Designing a minibinder against RPABC3

A binder at this site must solve a mixed chemical problem: it has to pair with an exposed β-strand edge, cover the nonpolar side chains beside it and accommodate acidic residues at the rim. The target is RPABC3 from Pucciniales, a subunit shared by DNA-directed RNA polymerases I, II and III. However plausible they seem, all structures and binding effects here are computed, not measured.

Target sequence: MADSSLLFDDLFTITNVDKDGKKFDRVSRLNASSTNHSMTLVLDFNVELYPLKVGDSFALALSSSLTPEGEKDSGIETQSWRLEEGKGGLADEYEYVMYGKLYKFDSGASDSVTAYISFGGLLMALTGDYRHLDRLTVGQMVFLLMRR

Starting minibinder, 68 residues: MSYKDRIIGVIFVDGNLVVAFLGSEDKAKELLKLYKKYYKDIEVEKVTLKEFLKELDKYIDFQVIFIR

Structure prediction before any mutation:
Amino acid sequence: MADSSLLFDDLFTITNVDKDGKKFDRVSRLNASSTNHSMTLVLDFNVELYPLKVGDSFALALSSSLTPEGEKDSGIETQSWRLEEGKGGLADEYEYVMYGKLYKFDSGASDSVTAYISFGGLLMALTGDYRHLDRLTVGQMVFLLMRR
Amino acid sequence: MSYKDRIIGVIFVDGNLVVAFLGSEDKAKELLKLYKKYYKDIEVEKVTLKEFLKELDKYIDFQVIFIR
Repeated sequence: MADSSLLFDDLFTITNVDKDGKKFDRVSRLNASSTNHSMTLVLDFNVELYPLKVGDSFALALSSSLTPEGEKDSGIETQSWRLEEGKGGLADEYEYVMYGKLYKFDSGASDSVTAYISFGGLLMALTGDYRHLDRLTVGQMVFLLMRR
Repeated sequence: MSYKDRIIGVIFVDGNLVVAFLGSEDKAKELLKLYKKYYKDIEVEKVTLKEFLKELDKYIDFQVIFIR
């Protein structure tokens, strides 16, 4: 059963944190590489709330919804059925979530593209083969979900 | 019980939503310690996840972080 709200997921390993210096006490910028899909990531995050360091690995997902599949999309199922089985939503499976908007795609060399997302001014640049990013569209509201 | 009926904590600073968390009193105390270093007017509320999600688009220009 595929989750239609899931737009992207991968496992990243952090290669640098604040490599160009730290701008704010509460925010760091990480650089990371995907182990599975040769993706690269630049991400601003609240390091005070969610400490991460070079060498850490984390799962990253982009989703259009935090709720279990079908809660909004199906409309046919009543809202009270979705969670009775003890199955948690994405917020229960992940440790750190931000909400934001995809504002730009840039084409790179060959088949490479970069998706740019802003979470209230915290920036994300996700680069890789367009086939891994084909569920993303400009103007789309997305949740970023992270867990170690 | 529906996942959307789950109670979460939210922290407001100067009337603006700043962070949401899956609640325990220990998590609330931890977060208050962090935010009191920077701000004077801090409020913590308990809301349903449903209520939180309804209001989320109003805060798209703010750094709203959900932490577990």

In the starting model, the binder's fourth strand pairs with the target backbone at V97. Its first helix lies against target E48, and its second against target Y99 and F143. Each variant is made from, and compared with, the best design so far, called the parent. Mutations are always in the binder.

1. F66→R replaces a fourth-strand ring that rests on target A91 and V97. The mutation is predicted to impair binding, and no reliable bound arrangement emerges. A charged side chain probably suits this nonpolar spot poorly, even though arginine could in principle keep the backbone pairing.

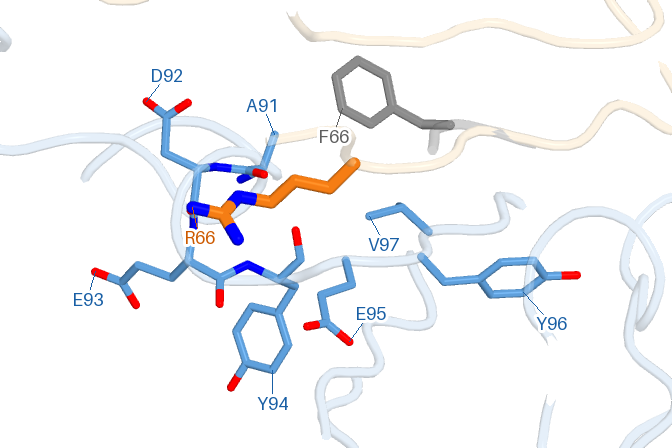
F66→R, overlaid on the parent's pose, with the old side chain gray, the new one orange and target residues A91 to V97 blue. Throughout, dashed lines are the polar contacts of just the one model drawn; the text follows the consensus of the predictions, so the two can differ.

2. M1→G/I65→L/F66→W alters M1, which grazes target L83, together with I65, which contacts target N46, L49, Y96 and M98, and the ring over target A91 and V97. The modelled interaction gets weaker, and the binder cannot be placed with confidence. Both strand residues remain hydrophobic, so shape may matter, although no mutation is isolated.

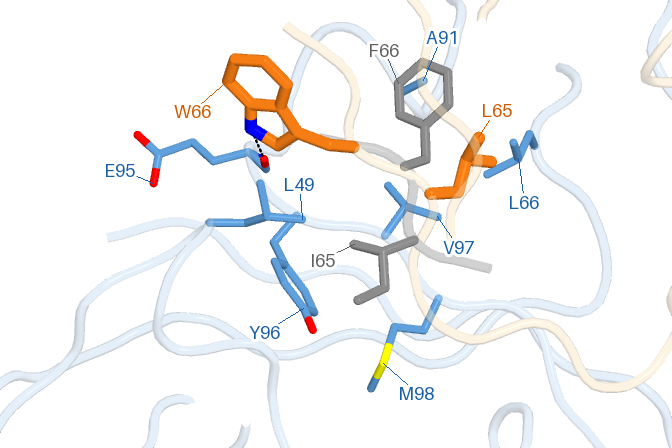
I65→L/F66→W near target L49, A91, Y96, V97 and M98.

3. K4→R/I67→N changes a loop lysine touching target T67 and a strand isoleucine lying against target Y50 and Y96. Predicted binding is impaired, leaving the docking uncertain. A polar amide beside aromatic rings seems a likelier cause than the exchange of one cation for another.

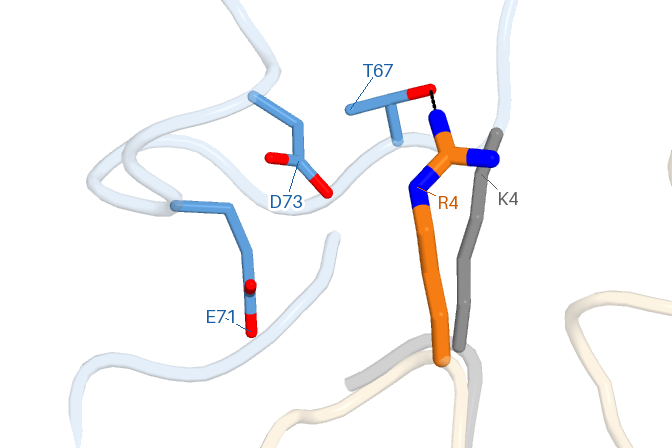
K4→R near target T67, E71 and D73.

4. S2→V/Y3→F/D57→I removes three polar groups. S2 brushes target E71 and L83, Y3 lies against target P68, G88, G89 and D92 and hydrogen-bonds to the A91 backbone, and D57 in the second helix hydrogen-bonds to target Y99. The modelled interaction weakens, with no dependable pose. Lost hydrogen bonding could be responsible.

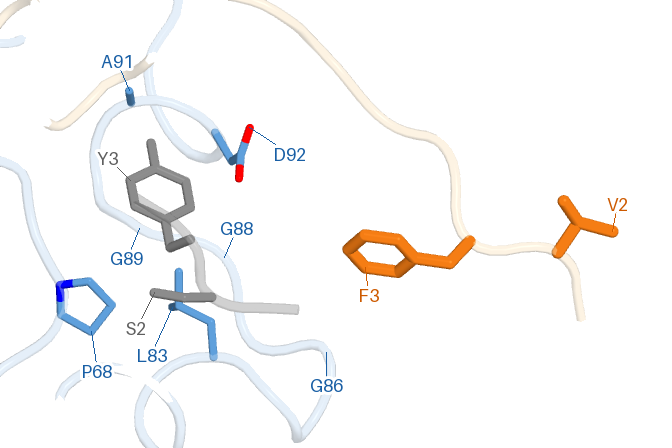
S2→V/Y3→F, overlaid on the parent's pose, near target P68, L83, A91 and D92.

5. L56→V/F66→D shortens a second-helix residue touching target Y99 and F143 and replaces the ring at target A91 and V97. The pair is predicted to impair binding, and the complex is poorly defined. Aspartate is probably costly to bury, particularly near acidic target residues, but the smaller valine may contribute.

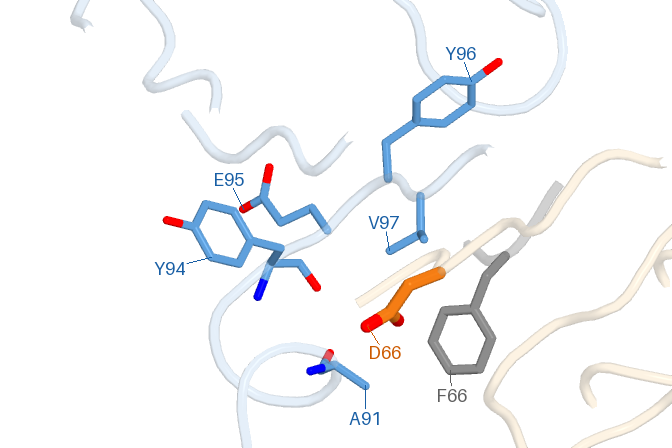
F66→D near target A91, E95 and V97.

6. M1→V/D57→V changes the terminal residue skimming target L83 and the hydrogen-bond partner of target Y99. Modelled binding is weaker and yields no trustworthy placement. As in variant 4, a nonpolar residue at 57 cannot accept the tyrosine's hydrogen bond, a plausible cause that neither variant isolates.

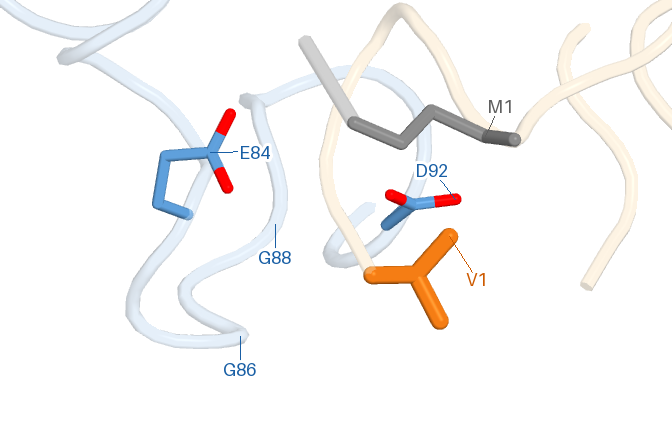
M1→V, overlaid on the parent's pose, near target E84, G86, G88 and D92.

7. F62→E replaces a loop phenylalanine in marginal contact with target G120. It is predicted to improve binding greatly, and this variant becomes the parent. E62 only skims target F119 and G120, while binder Q63 gains a hydrogen bond to the G120 backbone and binder Y3 leaves target G88. Glutamate may suit an exposed loop better, but these contacts hardly explain so large a gain.

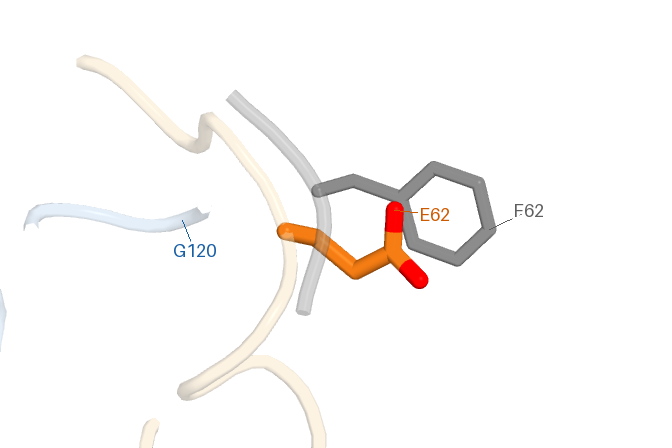
F62→E beside target G120.

8. L53→F/L56→V/I67→V resizes the helical leucines that together cover target Y99 and F143, and the isoleucine on target Y50 and Y96. The modelled interaction gets weaker. V56 keeps the same partners, but F53 moves from target F143 to L66, and V67 meets target L49 instead of the tyrosines. Poorer coverage of the aromatic residues is a likely reason.

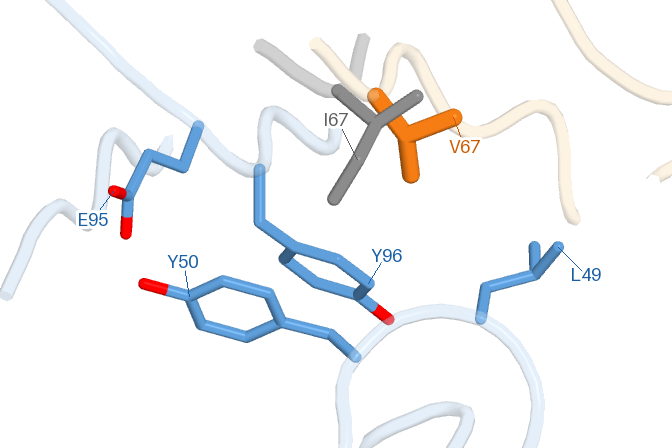
I67→V near target L49, Y50 and Y96.

9. I8→S changes a first-strand residue with no persistent target contact. Predicted binding is severely impaired. The binder shifts: its V64 pairs with the backbone of target Y99 and its Y35 hydrogen-bonds to target N46, but its Y3 leaves target T67 and G89, and its K37 loses a salt bridge to target E48. Isoleucine may support the fold that presents the interface.

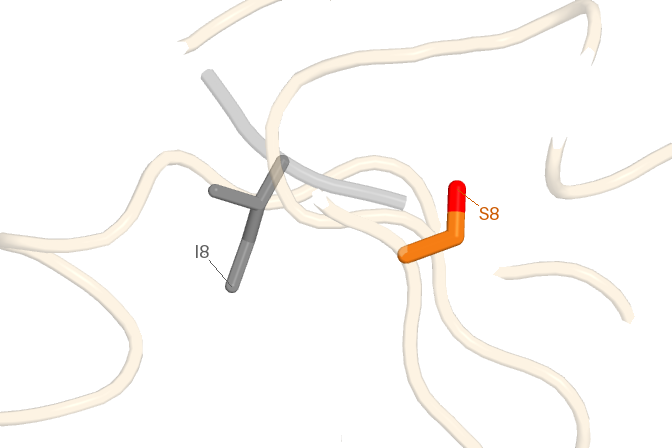
I8→S, with the parent laid onto the new pose and no target residue close enough to draw.

10. D61→V/I65→W alters a loop residue grazing target G120 and the isoleucine among target N46, L49, Y96 and M98. The combination is predicted to impair binding. V61 makes no lasting contact, and binder I60 leaves target Y99 and G100. W65 pairs with the target V97 backbone and lies against M98 and Y99, suggesting that the indole is too large for isoleucine's niche.

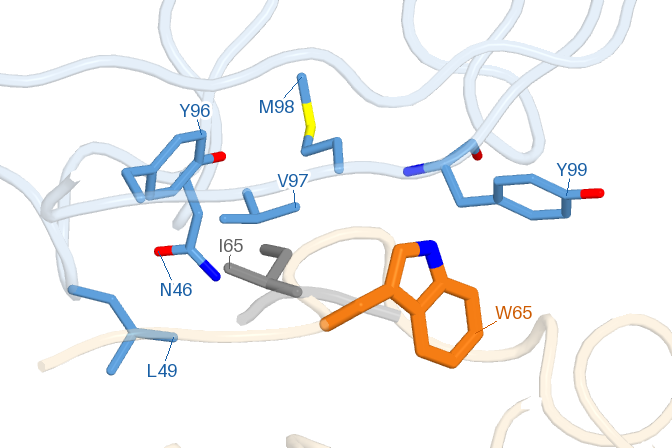
I65→W among target N46, L49, Y96, M98 and Y99.

11. I8→L/Y39→L/R68→L changes the noncontacting I8, a loop tyrosine hydrogen-bonded to target R26, and the terminal arginine, which bonds to the backbone of target D92 and E95. The modelled interaction gets much weaker. L68 keeps the E95 pairing and touches target A91 and Y94, but loses the D92 bond, while L39 disengages. Missing polar contacts or disturbed packing around position 8 could each contribute.

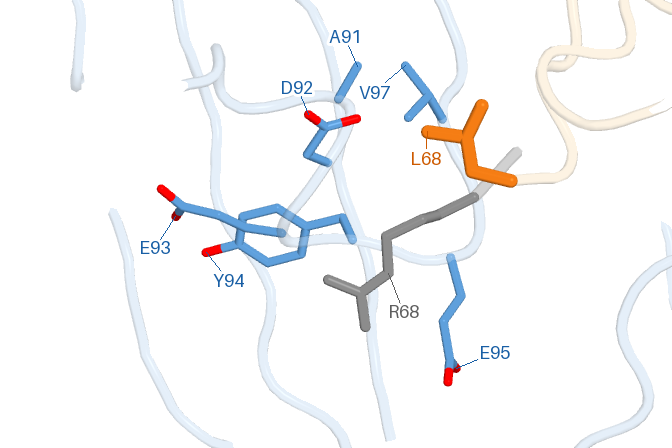
R68→L near target A91, D92, Y94 and E95.

12. V18→R/E43→K places cations in the second and third strands, at positions without stable target contacts. The pair is predicted to improve binding and is carried forward. Neither new residue engages the target steadily. Binder Y38 gains contact with target F24, while the bonds from binder K37 and Q63 to target E48 and G120 disappear. Attraction to the acidic target may help, but the contacts offer no clear explanation.

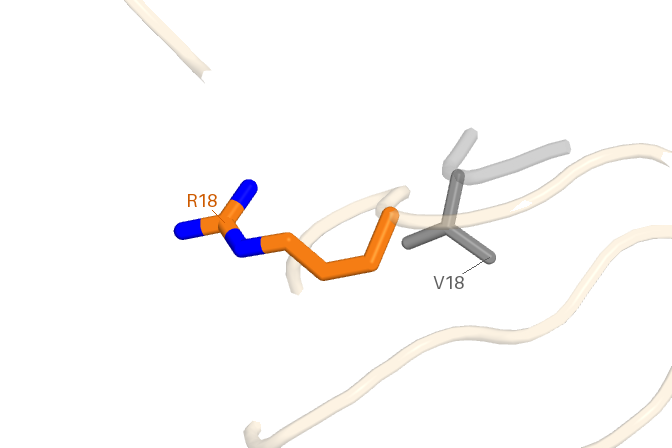
V18→R, with no target residue close enough to draw.

13. L32→A/I42→V trims residues in the first helix and third strand, neither in regular contact with the target. Predicted binding is essentially unchanged, so the parent stays. Both positions remain off the interface, and changes elsewhere may cancel: binder R18 gains a salt bridge to target D25, for example, while binder Y3 leaves target P68.

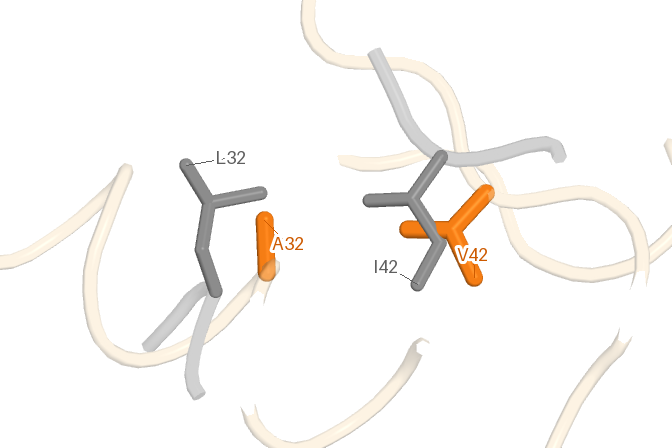
L32→A/I42→V, with no target residue within drawing range.

14. D5→E/L31→V/F66→M changes a noncontacting loop residue, a first-helix leucine that just reaches target L49, and the ring on target A91 and V97. The modelled interaction gets stronger, and all three mutations are kept. E5 stays clear of the target, V31 settles against target L49, and M66 touches target V97 and M98 with its backbone pairing intact. Binder R18 also forms a salt bridge with target D25. Flexible methionine may fit the strand better, though the credit cannot be divided.

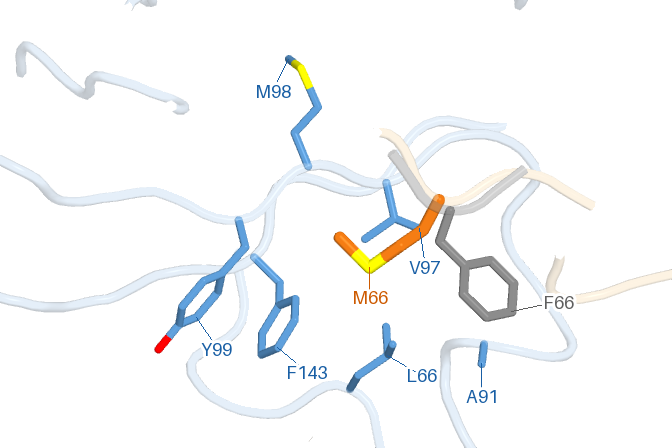
F66→M near target A91, V97, M98 and F143.

15. K4→L/Q63→S/R68→W replaces a lysine now salt-bridged to target D73, a loop glutamine touching target L122, and an arginine that forms a salt bridge with target D92 and bonds to the A91 and E95 backbone. The set is predicted to impair binding greatly. L4 touches target T67 and E71, S63 still meets L122, and W68 lies on A91 and D92 while keeping the E95 pairing. Packing probably cannot replace the lost charge pairs.

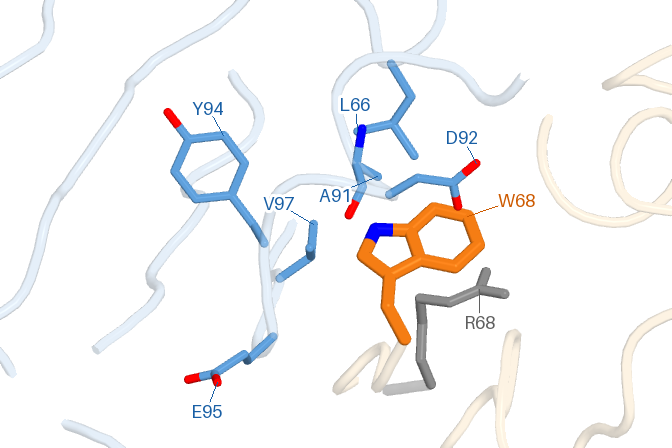
R68→W near target A91, D92, Y94 and E95.

16. I7→K/F12→Y makes two first-strand positions more polar, neither having a sustained target contact. Predicted binding improves, making this the parent. The new residues also stay off the target, but binder Y3 regains target G89 and hydrogen-bonds to D92, while binder L34 returns to target E48. Binder R18 loses its salt bridge. The benefit appears indirect, and its source is unresolved.

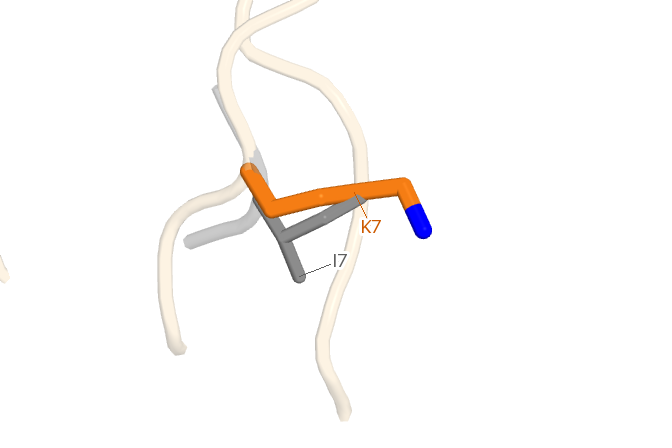
I7→K, with no target residue near enough to show.

17. L22→I/M66→F alters a loop leucine on target A91 and the methionine against target V97 and M98. The modelled interaction gets weaker. I22 retains A91, whereas F66 keeps the V97 pairing and reaches target L66 and F143 but loses M98. Together with variant 14, this suggests a preference for methionine, although an effect of I22 cannot be excluded.

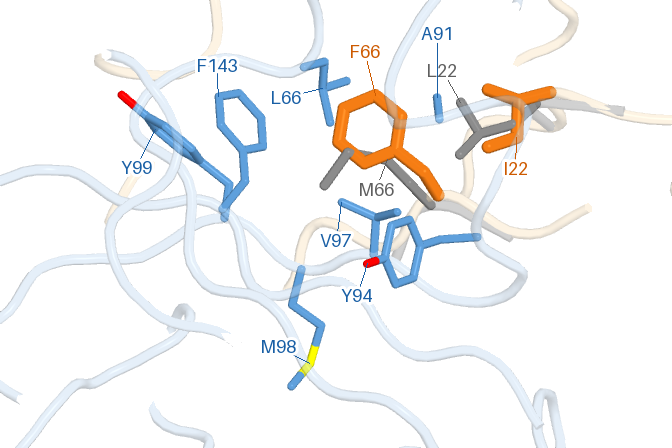
L22→I/M66→F near target L66, A91, V97, M98 and F143.

The best design is variant 16, which carries D5→E/I7→K/F12→Y/V18→R/L31→V/E43→K/F62→E/F66→M. It is predicted to bind far better than the starting design, and its interface is modelled with confidence.

Final sequence: MSYKERKIGVIYVDGNLRVAFLGSEDKAKEVLKLYKKYYKDIKVEKVTLKEFLKELDKYIDEQVIMIR

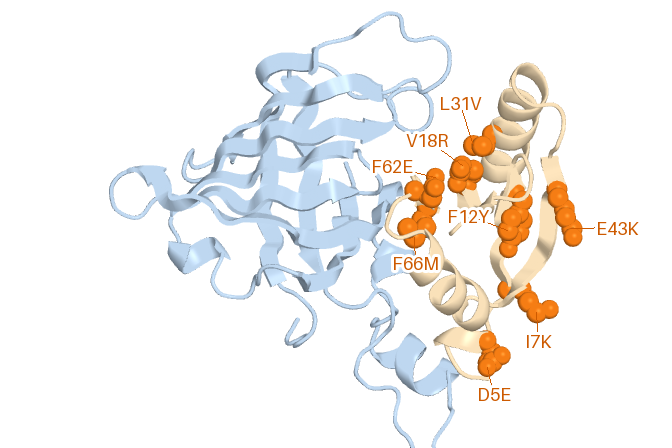
The final complex, with the target pale blue, the binder pale orange and side chains that differ from the start as orange spheres.

The predictions favor a binder whose backbone pairs with target V97 and E95 and presents medium-sized nonpolar side chains along that strand: I65 for target L49, Y96 and M98, M66 for target V97 and M98, and I67 for target Y50 and Y96. Alongside, binder L53, L56 and I60 cover target Y99, M141 and F143, and binder V31 meets target L49.

Around this core, the models favor polar partners: binder Y3, R6 and R68 for target D92, binder D57 for target Y99, and binder Y38 for target E48. Glutamate in place of phenylalanine at binder position 62 is the only predicted gain traced to a single mutation. The predictions argue against arginine at binder position 66 and serine at 8. On the less direct evidence of combined mutations, they also disfavor aspartate at 66, tryptophan at 65 or 66, a smaller or polar residue at 67, and nonpolar replacements at 57 or 68.